Designing a miniprotein binder for a MarR-type protein

The site on this HTH marR-type domain-containing protein mixes charged side chains with nonpolar ones across a mostly helical surface. The chemical problem is to cover the greasy parts without stripping water from charges that then have no partner.

The target sequence: MTRQQVATVGPVDEPRWLDEREARVWHAYLDLNRELHGALERQLVRDSGLSNADYSLLAPLSEAPDGLVRSRELGVLVGWERSRLSHQVGRMEKRGLVAREECPEDARGSMVRLTPAGRAAIEAAAPAHVRTVRRYLFDVLSADELDVMDRAFTRVLARIEAD

The 91-residue starting binder: GPTKAEAIEEVRRMLASVPSMSRAEIKAEIRRFRRLLQEAAPETRGIYYLAVQLLRPLVKQKSEDLLRYARHRVDGYEREGPKALQRHLRP

A model of the two together, with the target as the first chain:
Amino acid sequence: MTRQQVATVGPVDEPRWLDEREARVWHAYLDLNRELHGALERQLVRDSGLSNADYSLLAPLSEAPDGLVRSRELGVLVGWERSRLSHQVGRMEKRGLVAREECPEDARGSMVRLTPAGRAAIEAAAPAHVRTVRRYLFDVLSADELDVMDRAFTRVLARIEAD
Amino acid sequence: GPTKAEAIEEVRRMLASVPSMSRAEIKAEIRRFRRLLQEAAPETRGIYYLAVQLLRPLVKQKSEDLLRYARHRVDGYEREGPKALQRHLRP
């Protein structure tokens, strides 16, 4: 029984700092996330008039039965807080891409429906968007690199989910 | 190993059981399907990957609407095969 349960964890204010390689990888990850997101959004806006936020909601709606999802569940699907989702749905509704409908069992809740215009918009936008994703990311990586990335990302996500 | 049809049926049975699962049990199913995915033959790899993706929102919020969404996605996979995994890139 022992020492460690009480151990004097000498909590110093110092973590185990990243080494040179780890720091380089960390900064590359941050840069990639920012730069790729920006490049993809610029392409979407230029080619389709859609933002990344528009596309993020239109895609799961297009996969839903009847293009219809309760707004709360749509937020869970895309990982957004309720206020962010509500604001974006409102902007998209004003542009005719989606429509809010009353929830049958809860007058305070709402459903989000993909309109015919919204479906046409994402269908028209998708080919150029895919070409851009391929150009910036998948066409510059080897099959081996993709396999390693798949395993590494899966492991990291599993660790996060374990918390 | 299981056929594609058998793997799809297994995922459907799992989704049918989700209403009776605790959060911990849903997380355990995610781990189980990740293990299946690691060992999967090419023809079953896609449906096990989809199962993991569909279970993740259900850990955060177990709802009938999310289960209906999940079942719809499995039906689409049965119809279209791996193309159904491209929803964010192909409507």
């Amino acid at each position: 029984m022992t020492r460690q349960q009480v151990a004097t964890v000498g909590p110093v204010d110092e973590p185990r700092w990243l080494d040179e390689r780890e720091a380089r990888v960390w900064h590359a990850y941050l840069d990639l996330n920012r730069e790729l997101h920006g490049a993809l959004e610029r392409q979407l806006v230029r080619d389709s008039g859609l933002s990344n936020a528009d596309y993020s909601l239109l895609a799961p709606l297009s996969e839903a039965p009847d293009g219809l999802v309760r707004s709360r569940e749509l937020g869970v699907l895309v990982g957004w807080e309720r206020s962010r989702l509500s604001h974006q749905v409102g902007r998209m509704e004003k542009r005719g891409l989606v429509a809010r409908e009353e929830c049958p069992e809860d007058a305070r809740g709402s459903m989000v429906r993909l309109t015919p215009a919204g479906r046409a918009a994402i269908e028209a936008a998708a080919p150029a968007h895919v070409r851009t994703v391929r150009r910036y990311l998948f066409d510059v990586l080897s099959a081996d690199e993709l396999d390693v990335m798949d395993r590494a990302f899966t492991r990291v996500l599993a660790r996060i989910e374990a918390d | 190993g299981p056929t594609k049809a058998e793997a799809i049926e297994e995922v459907r049975r799992m989704l049918a059981s989700v209403p009776s699962m605790s959060r911990a049990e849903i997380k355990a199913e995610i781990r189980r399907f990740r293990r299946l995915l690691q060992e999967a033959a090419p023809e079953t790899r896609g449906i096990y990957y989809l199962a993991v993706q569909l279970l993740r929102p259900l850990v955060k919020q177990k709802s009938e609407d999310l289960l209906r969404y999940a079942r719809h996605r499995v039906d689409g996979y049965e119809r279209e095969g791996p193309k159904a995994l491209q929803r964010h890139l192909r409507p």

Every structure and binding outcome here came from computation, with nothing measured. Each variant was compared with its parent, the best design up to that point, and edits always refer to binder residues.

The first variant combined R56V and Y69R, and predicted binding was greatly reduced. Binder R56 had formed a salt bridge with target E161, which valine could not replace. Binder Y69 had rested against target E63, A64 and L77. Arginine kept those neighbors, adding a salt bridge to E63 and a hydrogen bond to the target's P60 backbone. Losing the original bridge, the aromatic ring or both may have outweighed these gains.

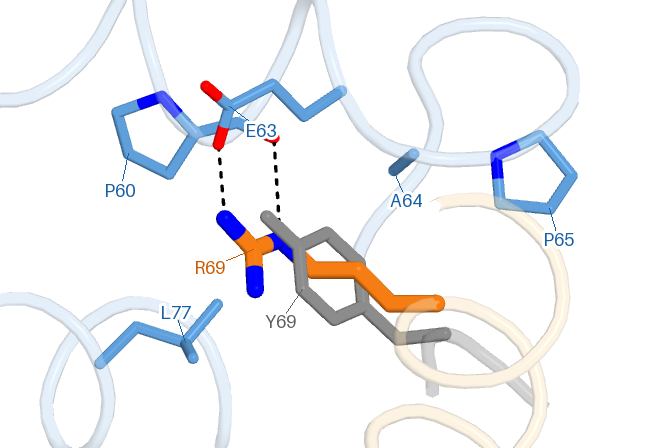
Y69R near target P60, E63, A64, P65 and L77, with the old side chain gray, the new one orange and target residues blue. Throughout, dashed lines are the polar contacts of just the one model drawn; a bond that most other predictions lack is treated as absent in the text.

P91M was predicted to be neutral. The terminal proline had touched target I122, E123 and A126, whereas methionine reached L40, apparently an even trade of one patch for another. The edit was not kept.

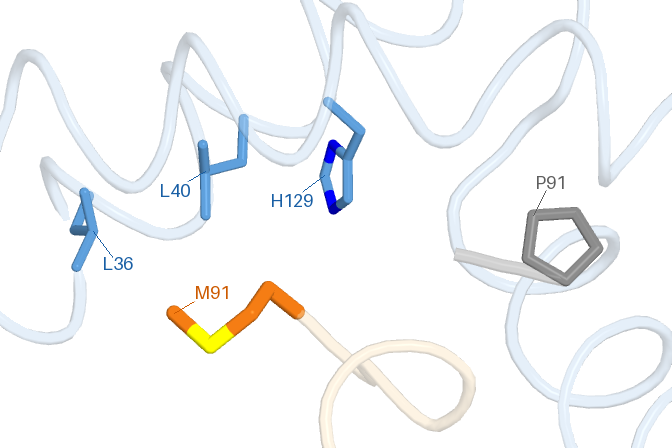
P91M with target L36, L40 and H129, the old binder overlaid on the new pose.

The calculation disfavored H72D. In helix 4, histidine had lain against target A64 and P65, and aspartate retained only P65. A negative charge near target E63 may have added to the cost of losing the ring.

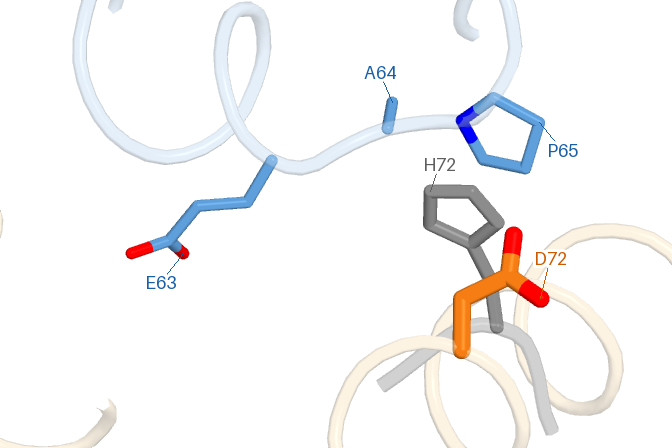
H72D beside target E63, A64 and P65.

With H88F, predicted affinity was higher. This histidine in the binder's tail had touched target A59 and made a backbone hydrogen bond to Y55. Phenylalanine lacked that bond but settled among target A59, S62, E63, I122, E123 and A126. A nonpolar ring probably suited the alanines and isoleucine there. This variant became the parent.

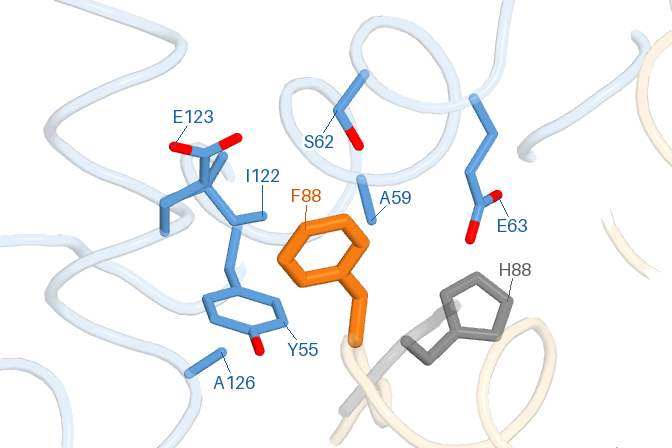
H88F among target Y55, A59, S62, E63, I122, E123 and A126.

Pairing I30K with Y69K was computed to be strongly unfavorable. Binder I30 in helix 2 had only grazed target E161, and lysine formed a salt bridge to it. At position 69, lysine exchanged tyrosine's hydrogen bond to target E63 for a salt bridge, kept L77 and met P60 in place of A64. Both variants lacking Y69 fared badly despite new ion pairs, suggesting that the ring mattered, although neither isolated it.

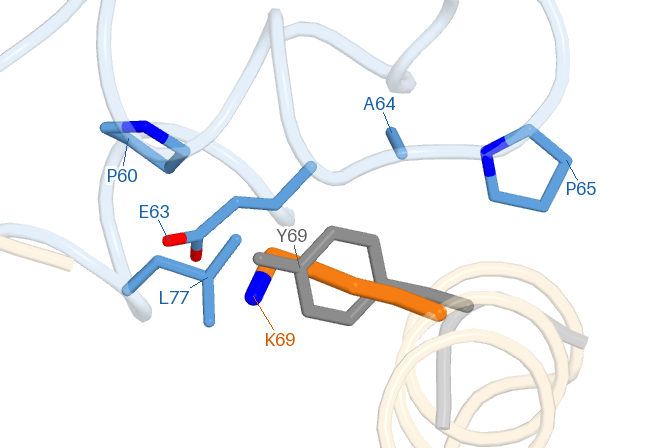
Y69K with target P60, E63, A64, P65 and L77.

R68M with R90H was predicted to be deleterious. Position 68 only brushed target P65 with either side chain, while histidine at 90 gave up arginine's contact with target P60. Other contacts disappeared too, including the hydrogen bond from binder Y69 to target E63, so the cost may have been spread across the interface.

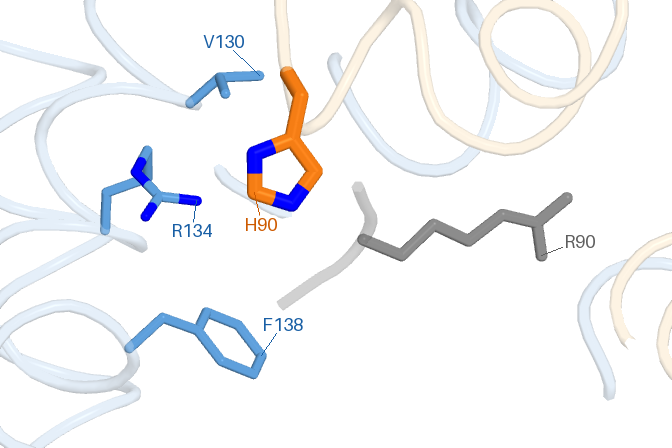
R90H with target V130, R134 and F138, the old binder superimposed on the new pose.

P91M, now on the parent carrying F88, left predicted binding unchanged. Proline had touched target N52 in this background, and methionine added L40 and H129. The broader contact brought no evident benefit, and the parent stayed.

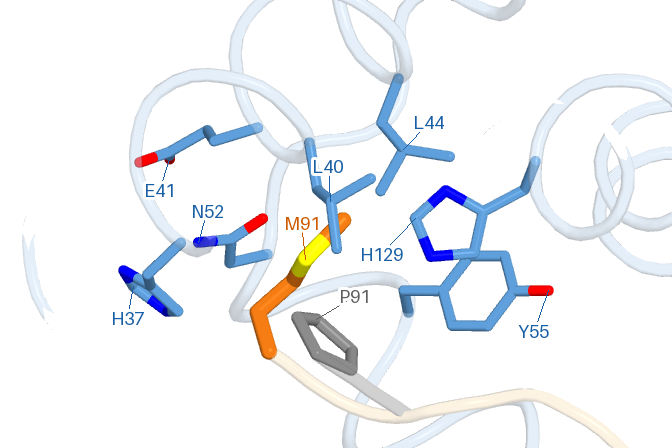
P91M near target H37, L40, E41, L44, N52, Y55 and H129.

For R87V plus R90M, predicted affinity was lower. Position 87 in helix 5 made only glancing contacts before and after, and position 90 moved from target P60 to S56. Binder F88 also lost target S62 and I122, and binder Y69 lost its hydrogen bond to target E63. Disturbing those aromatic residues could explain the decline.

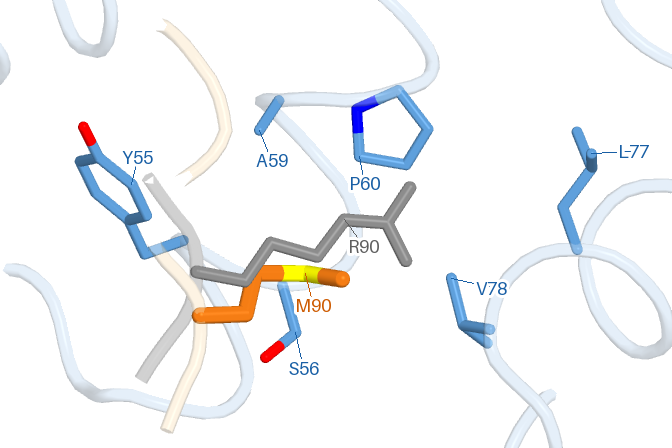
R90M with target Y55, S56, A59, P60, L77 and V78.

Q38M and R73L together were heavily disfavored by the calculation. Methionine in helix 2 kept glutamine's contact with target T154 and added A158. Leucine in helix 4 still touched target E63 but could not form arginine's salt bridge, and binder H72 slipped off target A64. Covering a carboxylate while removing its partner was a plausible cause, though the edits were not separated.

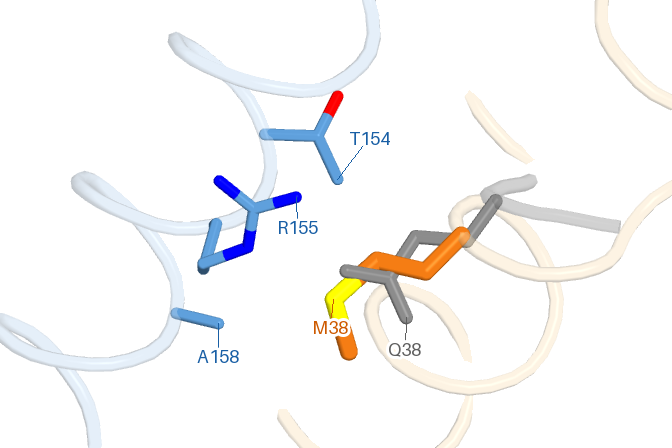
Q38M beside target T154, R155 and A158.

H72V reduced predicted binding. Like aspartate, valine held on to target P65 but lost A64. Since valine is uncharged, repulsion alone could not account for both results.

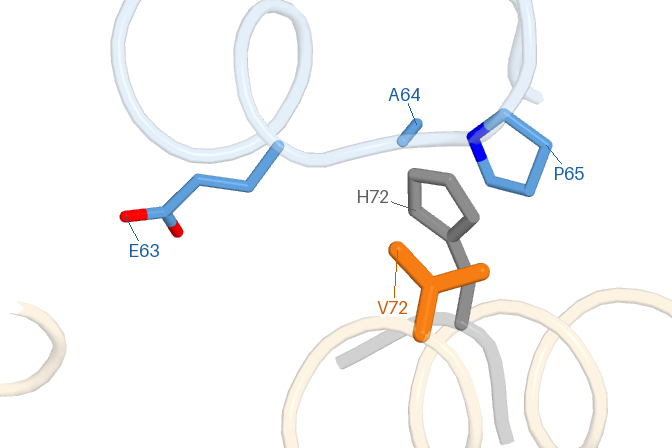
H72V with target E63, A64 and P65.

Q61V made no appreciable difference to predicted affinity. Glutamine, in the loop before helix 4, had contacted target R72 and V76 and hydrogen-bonded to E73. Valine kept only V76, implying that the hydrogen bond contributed little net benefit. The parent was retained.

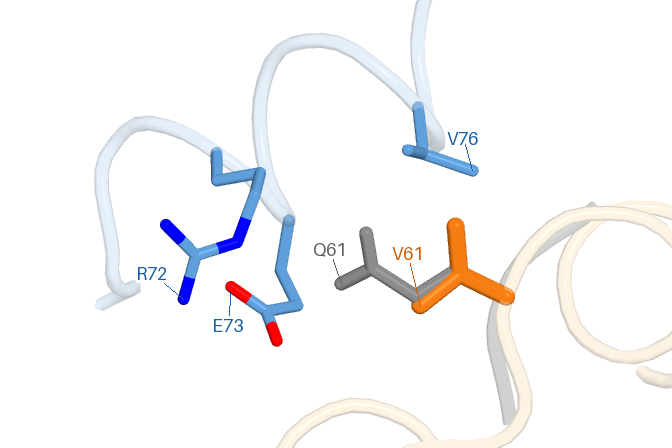
Q61V near target R72, E73 and V76.

The combination of Y49R and P91M was predicted to be beneficial. Binder Y49 in helix 3 had no persistent partner, and arginine just skimmed target D150. Methionine at 91 left target N52 for H37 and L40, while binder F88 and R90 both engaged target Y55, F88 regaining the backbone hydrogen bond. P91M alone had been neutral on this parent, so Y49R seemed to contribute, alone or through the pairing, though its faint contact did not explain how. Both edits were carried forward.

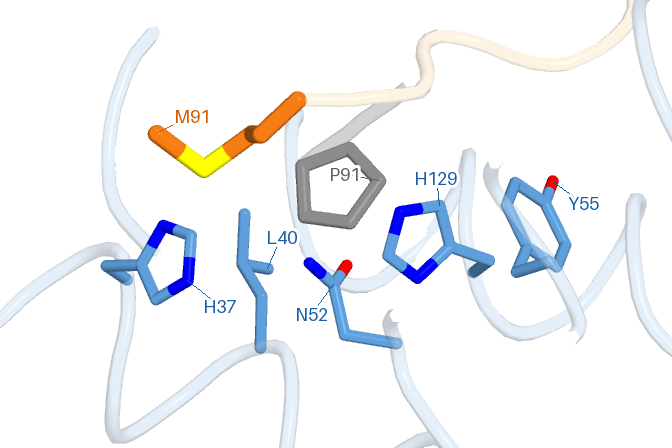
P91M among target H37, L40, N52, Y55 and H129.

With H72L, predicted affinity was much lower. Leucine preserved histidine's contacts with target A64 and P65, but the salt bridge from binder D65 to target R70 vanished, as did the contact of binder Q61 with target V76. Simply reaching the same neighbors was evidently insufficient.

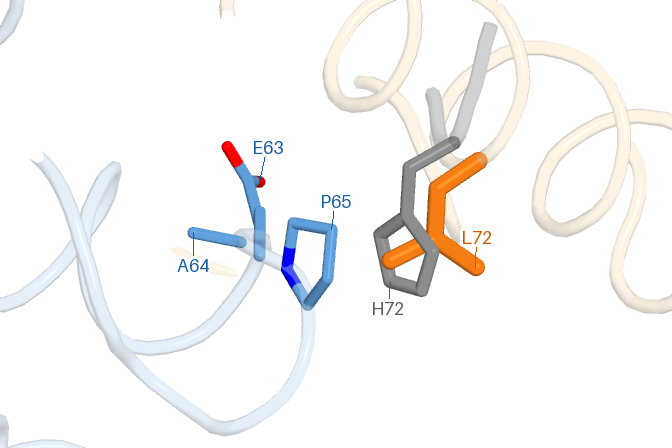
H72L beside target E63, A64 and P65.

H72I was computed to be highly unfavorable. Isoleucine touched target P65 without A64, and binder R90 lost target Y55. Taken together, the replacements at 72 suggested that histidine's flat, polar ring fitted this target loop in a way that acidic and aliphatic side chains did not.

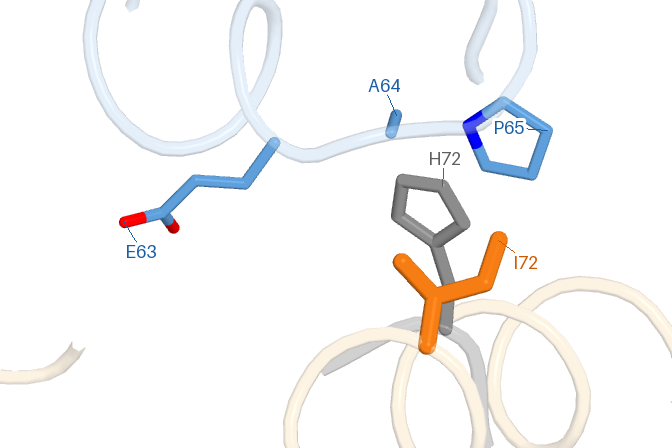
H72I near target E63, A64 and P65.

P57A with Q61L improved predicted binding. Proline in helix 3 had leaned on target L77, while alanine only grazed V76 and L77. Leucine gave up glutamine's hydrogen bonds to target R72 and E73 but lay against both residues and V76. It may have covered their nonpolar portions better than valine had, and alanine may have steadied the helix, but neither edit was tested alone. Both were kept.

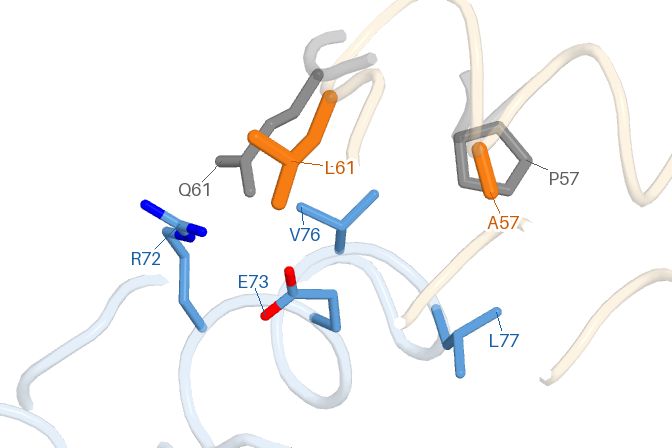
Q61L and P57A with target R72, E73, V76 and L77.

L37H was neutral in the calculation and was not adopted. Neither leucine nor histidine at this helix 2 position made lasting contact with the target, which fitted the outcome.

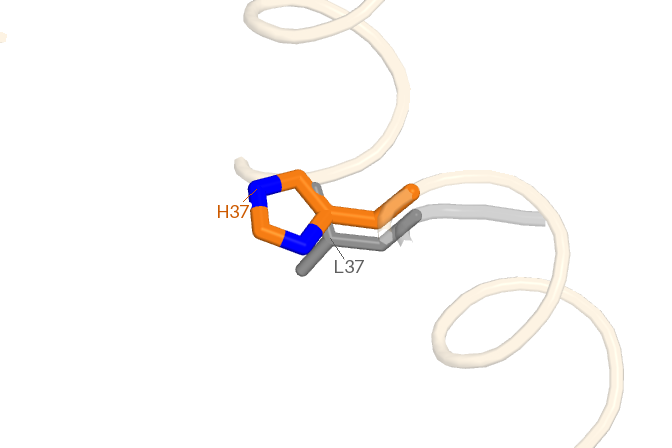
L37H, with no target residue close enough to be drawn.

The best design overall carried Y49R, P57A, Q61L, H88F and P91M. Its predicted binding was greatly improved over the start, and its interface was modelled with confidence.

Its sequence: GPTKAEAIEEVRRMLASVPSMSRAEIKAEIRRFRRLLQEAAPETRGIYRLAVQLLRALVKLKSEDLLRYARHRVDGYEREGPKALQRFLRM

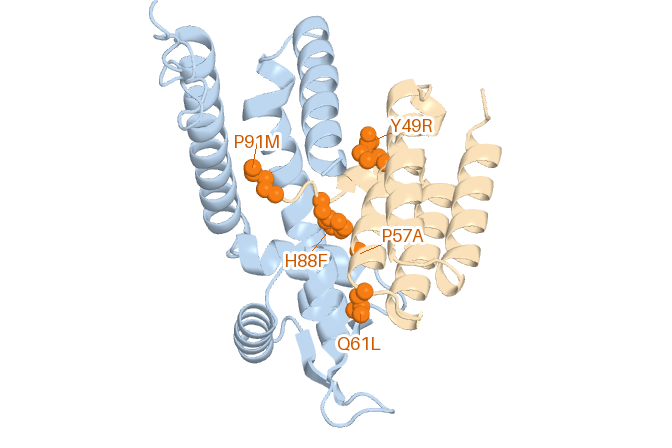
The final complex, with the target pale blue, the binder pale orange and side chains that differ from the start as orange spheres.

The predictions favored a binder that paired the target's charges: arginines at 34 and 56 for target E161, arginine at 73 for target E63, and aspartate at 65 for target R70, with serine at 63 hydrogen-bonding to target E73. Along helix 4 they favored keeping histidine at 72 against target A64 and P65 and, on less direct evidence, tyrosine at 69 across target E63, A64 and L77. The clearest single gain was phenylalanine at 88, against target A59, I122 and A126. Leucine at 61 near target V76 and methionine at 91 near target L40 were favored in company with alanine at 57 and arginine at 49, respectively.

The predictions argued against acidic or aliphatic residues at binder position 72 and, from paired edits only, against exchanging binder Y69 for a cation or removing the arginines at 56, 73 and 90. They favored preserving the existing rings and charge pairs over collecting new contacts at their expense.